The target is sporulation initiation phosphotransferase B from Bacillaceae.

Target sequence: MEEKEIIELLRHKRHDWMNQIQLLQGYATLGKQDRLLAQMEEIKEEAEEERKLLNSDALKFPLWLLSFNWVHKTYRLRYFIRGEVDLSRHDPTLLAYGKRMIEIMDGHIGNEELYEGTCTIYVGGQDTLGLSWEWEGLFHEPERLKETLNEEGFIATIFDSKELSIEMTIE

Starting minibinder sequence: GFPEEVQEKILSLVEKGQAKKIKDYAIEWMKKNPKLVDMGVYKFVHNAYEAYKKLFPDDKEATEYFRKLFKAIQAAMRAN

Predicted structure:
């Protein structure tokens, strides 16, 4: 990783951290203690998931996840890691699947809509790696989106044009 | 994965348009067989739902029953 890319990463992390502090200050100033405490818990949960991801012994997919929200303005992604996962064996494959999924989805989203996503990485049965994606937002041509994803080997299900669920197992 | 008799029961319920019974039956089986809940179960229910939607395209209630079933399968796989 070149020094310019490292500096840009650090600038994005600083921006995110300052935004989180500003939210906390806003809730405190408005006397909204329940929201303040809830936001603090969300920050702690995000930090714990980030720690797990950084300790996964992989580089490509973790960096893609960590930088995702800085690169993709129409998506907002959160991620969760369940159990003791080792991403190193699957790193290039995970990256390729993630990028391909986004490339396909890009043909089916509106530019005035925010699409909220959750990625869950978990230990699958018999030492496989499980990867779940849940996206919320209004998808254009949802049946075609589903068909294209399934043709590419994703197991994609769409509910009411507004919810896309993608499940995959990496062996 | 689902044993053959469970698969046949679910497909029968698909043909009858009984989405709530599919959800209830599959979830009850998963509670008794948590270690068998894997990607094969997920794929089977995905295919069952696709078939269900083709047979009953106007059944809006089925969406919620299948959503709940998929969530239950995902939770079980993540716990294994």
């Amino acid at each position: 990783m070149e020094e310019k890319e490292i500096i840009e990463l650090l600038r994005h992390k600083r921006h995110d951290w300052m935004n989180q502090i500003q939210l906390l200050q806003g809730y405190a100033t408005l006397g909204k203690q329940d929201r303040l405490l809830a936001q603090m818990e969300e920050i702690k949960e995000e930090a714990e998931e980030e720690r797990k991801l950084l300790n996964s012994d992989a580089l490509k997919f973790p960096l893609w996840l960590l930088s995702f929200n800085w690169v993709h303005k129409t998506y907002r992604l959160r991620y969760f890691i369940r159990g003791e996962v080792d991403l190193s064996r699957h790193d290039p494959t995970l990256l390729a699947y993630g990028k391909r999924m986004i490339e396909i989805m890009d043909g089916h989203i509106g530019n005035e809509e925010l699409y909220e996503g959750t990625c869950t990485i978990y230990v699958g049965g018999q030492d496989t790696l499980g990867l779940s994606w849940e996206w919320e937002g209004l998808f254009h041509e949802p049946e075609r989106l589903k068909e294209t994803l399934n043709e590419e080997g994703f197991i994609a299900t769409i509910f009411d044009s507004k919810e896309l669920s993608i499940e995959m197992t990496i062996e | 994965g689902f044993p053959e008799e469970v698969q046949e029961k679910i497909l029968s319920l698909v043909e009858k348009g009984q989405a709530k019974k599919i959800k209830d039956y599959a979830i009850e089986w998963m509670k008794k067989n948590p270690k068998l809940v894997d990607m094969g179960v997920y794929k089977f229910v995905h295919n069952a739902y696709e078939a269900y939607k083709k047979l009953f395209p106007d059944d809006k209630e089925a969406t919620e029953y299948f959503r709940k079933l998929f969530k239950a399968i995902q939770a079980a796989m993540r716990a294994n």

All structures here were computed, and every verdict on binding is a prediction from a score of the modeled interface, not a measurement.

## Variant 1: R67P

R67P, in helix 4 of the binder, gave a large predicted loss against the starting design, which served as the first reference. The arginine had rested against the target's F159 and formed salt bridges with its D160 and E163. With proline, the binder could not be placed on the target with confidence. Proline has no charge and lacks the backbone NH that a helix relies on, so the edit probably both removed those pairings and disturbed the helix.

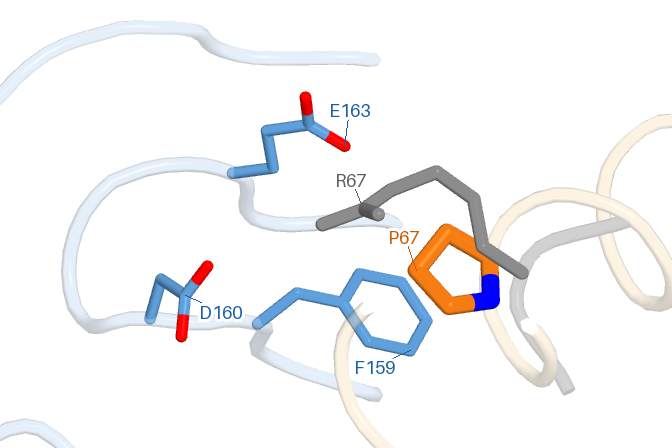
R67P beside target residues F159, D160 and E163, with the old side chain in gray, the new one in orange and the target's residues in blue. Dashes in these pictures mark polar contacts in a single prediction; the description keeps to bonds found in a majority of the models.

## Variant 2: R78E

Farther along helix 4, R78E was far inferior by the score. In the reference, R78 lay against the target's T120 and Y122 and hydrogen-bonded to its S132. The variant had no reliable bound arrangement, leaving no new contacts to inspect. Glutamate may have been too short to cover the same surface, and its negative charge may have been repelled by the target's nearby E134.

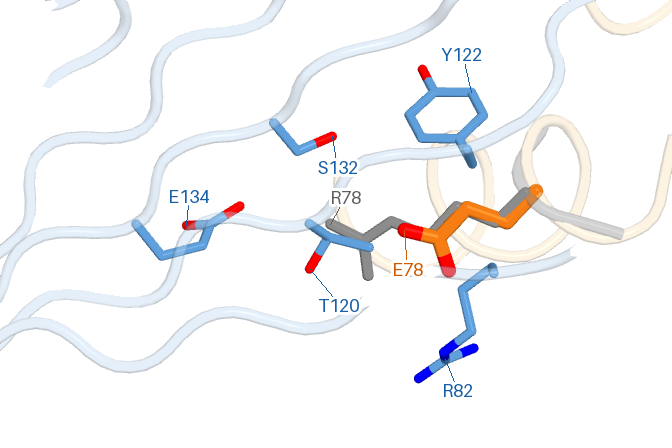
R78E, overlaid on the reference pose, with target residues R82, T120, Y122, S132 and E134.

## Variant 3: R67K

Predicted binding was reduced by R67K. Lysine kept the contact with the target's F159 and the salt bridge to its E163, but no longer paired with its D160. The binder's K71 also lost its own bridge to E163. Positive charge alone was apparently not enough here, perhaps because arginine's broad guanidinium group can engage neighboring carboxylates more easily than lysine's compact amino group.

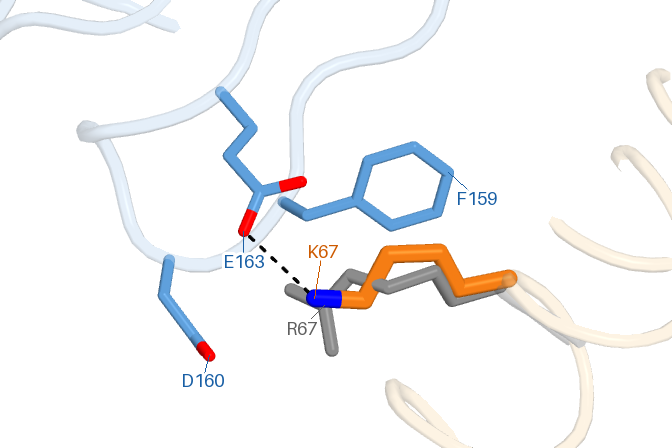
R67K with target residues F159, D160 and E163.

## Variant 4: K71L

K71L, also in helix 4, was expected to hurt badly. The lysine had paired with the target's E134 and E163, whereas leucine found no lasting partner, and the bridge from the binder's R67 to the target's D160 disappeared too. A hydrocarbon side chain has little to offer carboxylates, which likely explains why it suited this acidic patch so poorly.

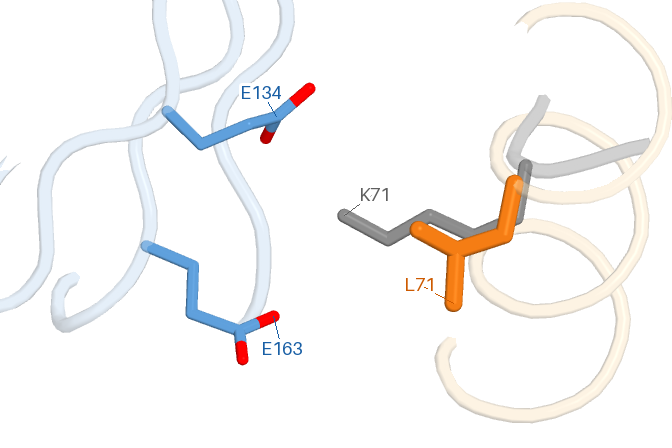
K71L with target residues E134 and E163.

## Variant 5: Y42F

In helix 3, Y42F sharply reduced predicted binding. Phenylalanine still sat against the target's I155 and E167, but it lacked the hydroxyl that had hydrogen-bonded to the target's S165. Contacts shifted on helix 4 as well: the binder's Q74 lost its hydrogen bond to the target's E134, R78 gained a salt bridge to that glutamate, and R67 let go of the target's D160. In this reference, the hydroxyl may have helped hold a wider polar network in place.

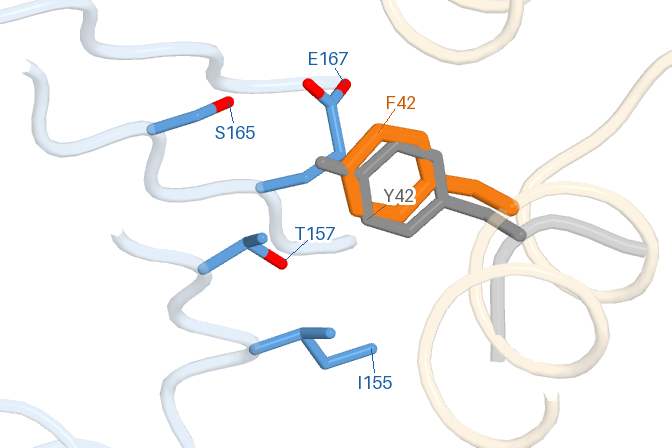
Y42F with target residues I155, T157, S165 and E167.

## Variant 6: N80L

N80L, at the binder's C-terminus, brought a predicted loss. Asparagine and leucine both only grazed the target's V123 from this loop position, so the contacts did not explain the result.

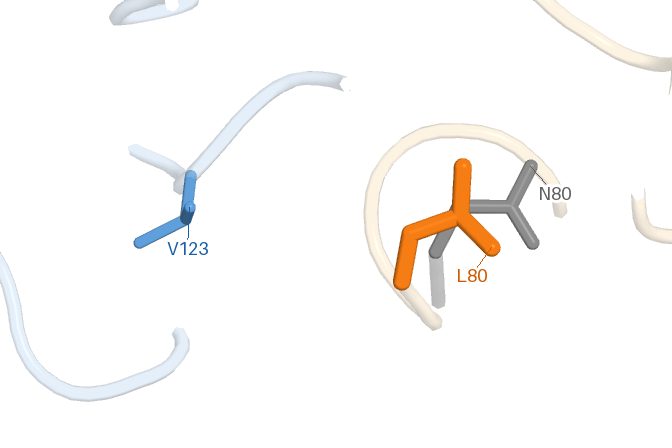
N80L with target residue V123.

## Variant 7: K43Y

The helix 3 edit K43Y was inferior by the score. Tyrosine leaned on the target's I155, as lysine had, and the binder's R78 picked up a salt bridge to the target's E134. Neither observation accounted for the loss, although an aromatic ring beside a hydrophobic residue was evidently no guarantee of a better fit.

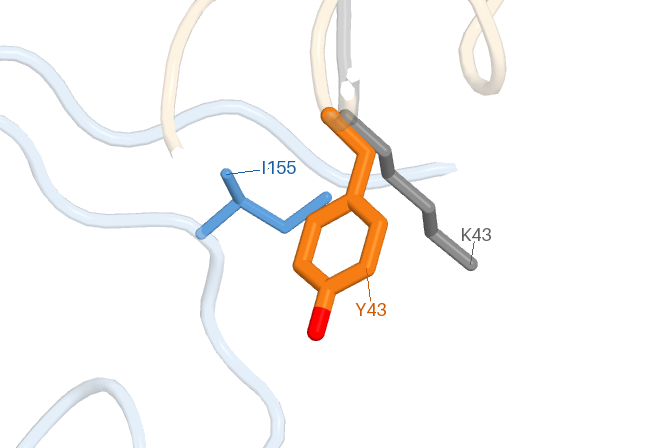
K43Y with target residue I155.

## Variant 8: Y49E

A large predicted loss followed from Y49E in helix 3. The tyrosine had covered the target's T157 and F159, and with glutamate in its place the model gave no trustworthy complex. Because the binder's T63, R67 and F70 also gathered around F159, the edit probably broke up a largely nonpolar cluster while adding a charge that would be costly to bury.

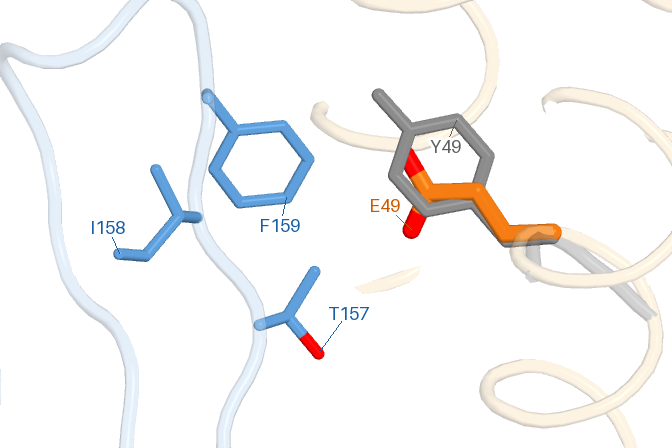
Y49E, overlaid on the reference pose, with target residues T157, I158 and F159.

## Variant 9: Q74R

Q74R, in helix 4, improved predicted binding. Glutamine had hydrogen-bonded to the target's E134, S165 and E167, and arginine exchanged those bonds for a salt bridge to E134. The binder's R78 also paired with E134, while K71 gave up its bridge to that residue and Y42 lost its hydrogen bond to the target's S165.

A full positive charge beside this acidic surface seems to have been worth more than the bonds surrendered. The result also suggested that the bond from the Y42 hydroxyl was not needed in every setting. Q74R was carried forward in the new reference.

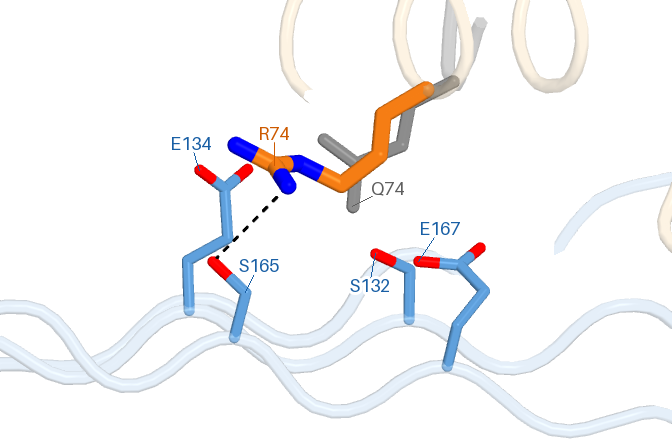
Q74R with target residues S132, E134, S165 and E167.

## Variant 10: M77R

Added to that reference, M77R in helix 4 was expected to hurt considerably. Methionine had nestled against the target's Y122 and E167. Arginine kept contact with Y122, hydrogen-bonded to it and formed a salt bridge with E167, but the neighboring binder residue R78 came away from Y122. The new polar bonds may not have repaid the cost of stripping water from a charged group, particularly one crowded between the binder's R74 and R78.

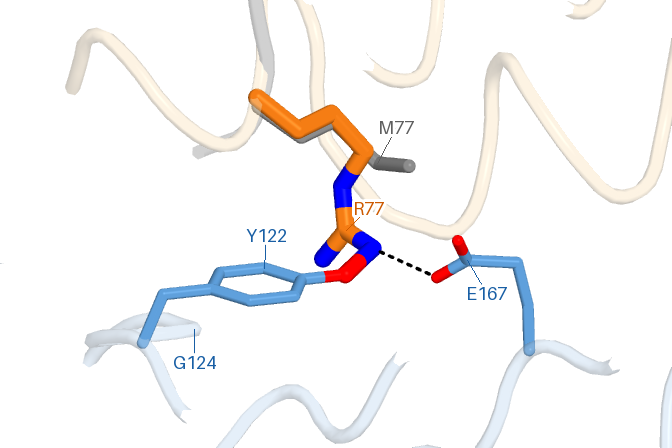
M77R with target residues Y122, G124 and E167.

## Variant 11: R74K

R74K was inferior to the reference by the score. Where arginine had simply paired with the target's E134, lysine bridged to both E134 and E167, lay against E167, and hydrogen-bonded to the target's S132, S165 and W133 backbone. The binder's Y42 even regained its bond to S165. These contacts did not explain the loss, a reminder that a busier interface need not be a better one. Arginine stayed.

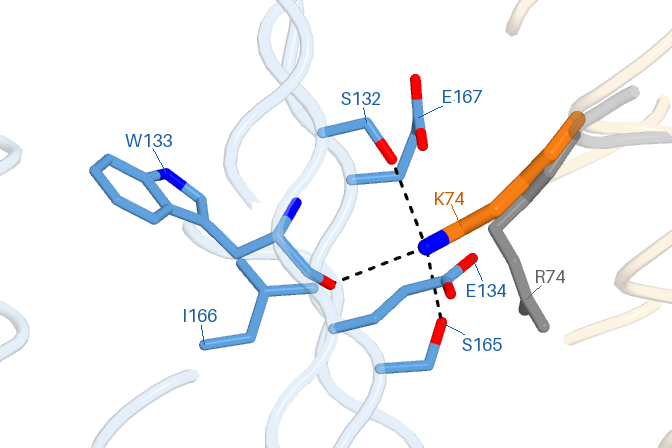
R74K with target residues S132, W133, E134, S165, I166 and E167.

## Variant 12: M39N/M77Y

Together, M39N/M77Y greatly reduced predicted binding. On helix 3, M39 had spread across the target's I155, E167, M168 and T169. Asparagine instead hydrogen-bonded to the target's T128, T169 and G125 backbone, and through its own backbone to Y122. On helix 4, Y77 kept methionine's contacts with the target's Y122 and E167, added hydrogen bonds to both and reached S132.

Elsewhere, the binder's D38 met the target's G125, Y42 recovered its bond to S165, and R74 settled against E134. However, the binder's R78 lost its hold on Y122, S132 and E134. Trading flexible nonpolar packing for polar bonds may have been a poor exchange, but neither edit was tried alone, so the loss could not be assigned to either.

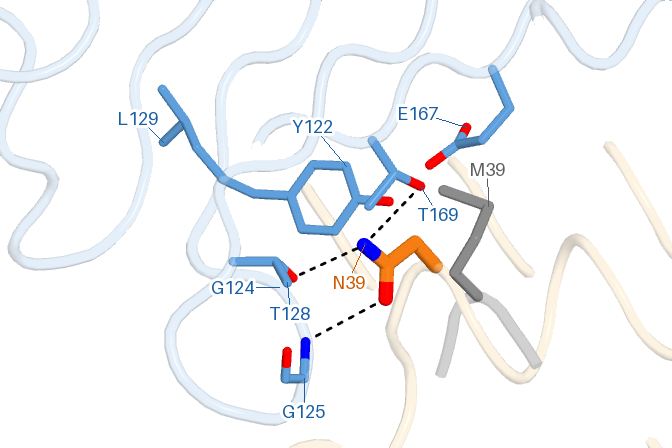
M39N with target residues Y122, G124, G125, T128, L129, E167 and T169.

## Variant 13: R78Y

R78Y produced a predicted gain. Tyrosine preserved arginine's contacts with the target's T120 and Y122 and its hydrogen bond to S132. It gave up the salt bridge to E134 but extended its packing to the target's R82 and S132. The binder's R74 now also lay against S132 and hydrogen-bonded to the target's backbone at W133 and I166, while M39 slipped off the target's M168 and M77 off its E167.

Set beside R78E, this suggested that position 78 needed broad surface coverage and a hydrogen-bonding group more than a positive charge. A neutral ring may also sit more comfortably near the target's R82. R78Y joined Q74R in the reference.

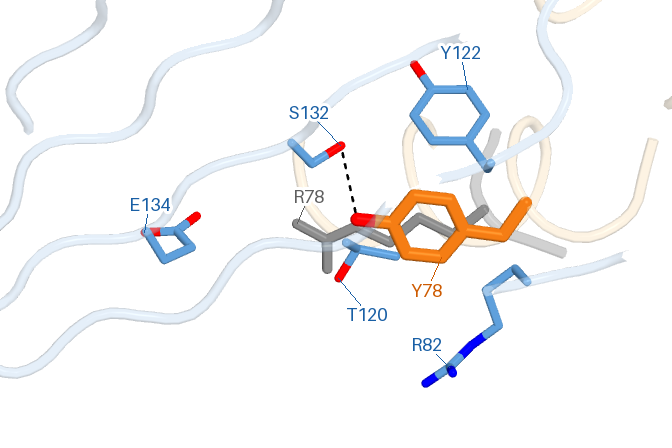
R78Y with target residues R82, T120, Y122, S132 and E134.

## Variant 14: E50R

By the score, E50R in helix 3 was far inferior. Glutamate had rested on the target's K146 and formed a salt bridge with it, despite lying near the target's negatively charged E143. Arginine made no persistent contact, although the binder's H46 gained a hydrogen bond to the target's N150 and a contact with its A156. Reversing the charge probably turned attraction to K146 into repulsion, so the preference for basic residues on helix 4 did not extend to this site.

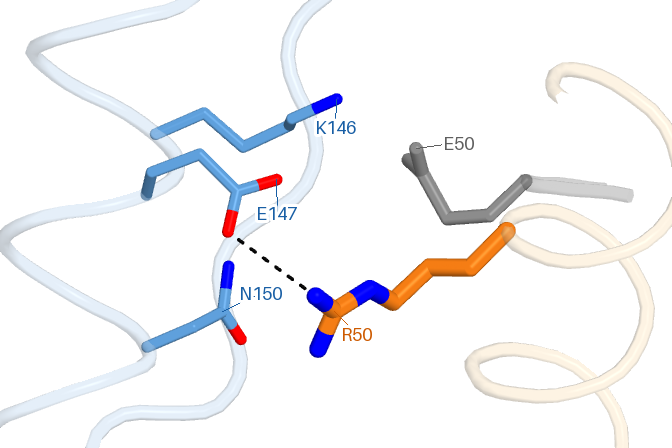
E50R with target residues K146, E147 and N150.

## Variant 15: E8Q/F70M

The pair E8Q/F70M was expected to help. Position 8, in helix 1, had no stable contact with the target as either glutamate or glutamine. In helix 4, methionine covered the target's T157 and F159 just as phenylalanine had. Relative to the reference, the binder's H46 gained packing against T157, K71 gained a salt bridge to the target's E163, and E50 was no longer close to the target's E143.

A more flexible side chain at position 70 might have let the helices settle, and removing a negative charge at position 8 might have suited the acidic target from a distance. No variant separated these possibilities, and both edits were kept.

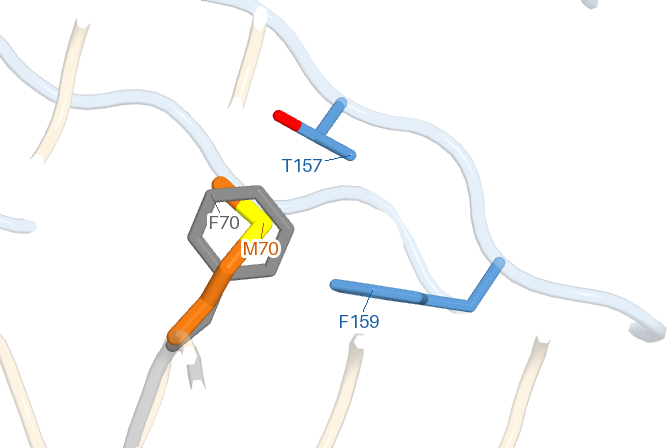
F70M with target residues T157 and F159.

## The resulting design

The best design carried E8Q/F70M/Q74R/R78Y. It showed a large predicted gain over the start, and its interface was modeled with confidence.

Final sequence: GFPEEVQQKILSLVEKGQAKKIKDYAIEWMKKNPKLVDMGVYKFVHNAYEAYKKLFPDDKEATEYFRKLMKAIRAAMYAN

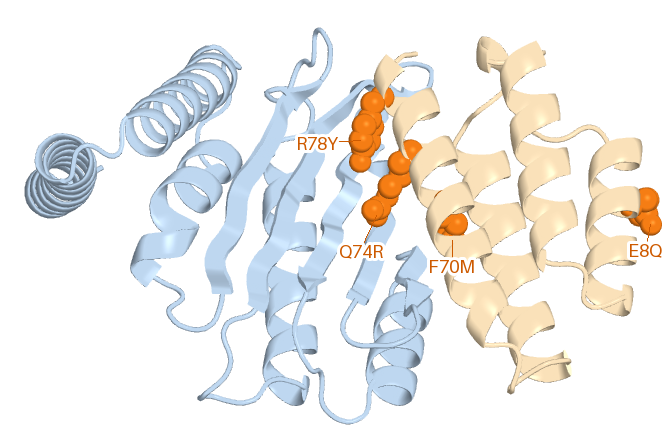
The whole final complex, with the target in pale blue, the binder in pale orange and the side chains that differ from the start as orange spheres.

## What this target wants

The predictions favored a binder that laid helices 3 and 4 across the target's strands, with charges matched locally. Arginine at binder positions 67 and 74 and lysine at 71 suited the acidic surface formed by the target's E134, E163 and E167, and lysine was an inferior substitute for either arginine. Opposite the target's K146, the preference reversed, favoring glutamate at binder position 50.

Around these charges, the models favored large side chains that could cover surface. The binder's Y49 and M70 lay over the target's T157 and F159, although M70 was only tested alongside Q8. The binder's M39, Y42, K43 and H46 surrounded the target's I155, with tyrosine preferred to phenylalanine at 42 in the starting design. Near the target's Y122, the favored pair was methionine at 77 and tyrosine at 78, whose ring and hydroxyl offered both packing and hydrogen bonding.

The predictions argued against proline within helix 4, glutamate at 49 or 78, leucine at 71 and arginine at 50. They also favored keeping M39 and M77 over the more polar replacements tried, even when those replacements made extra hydrogen bonds or salt bridges.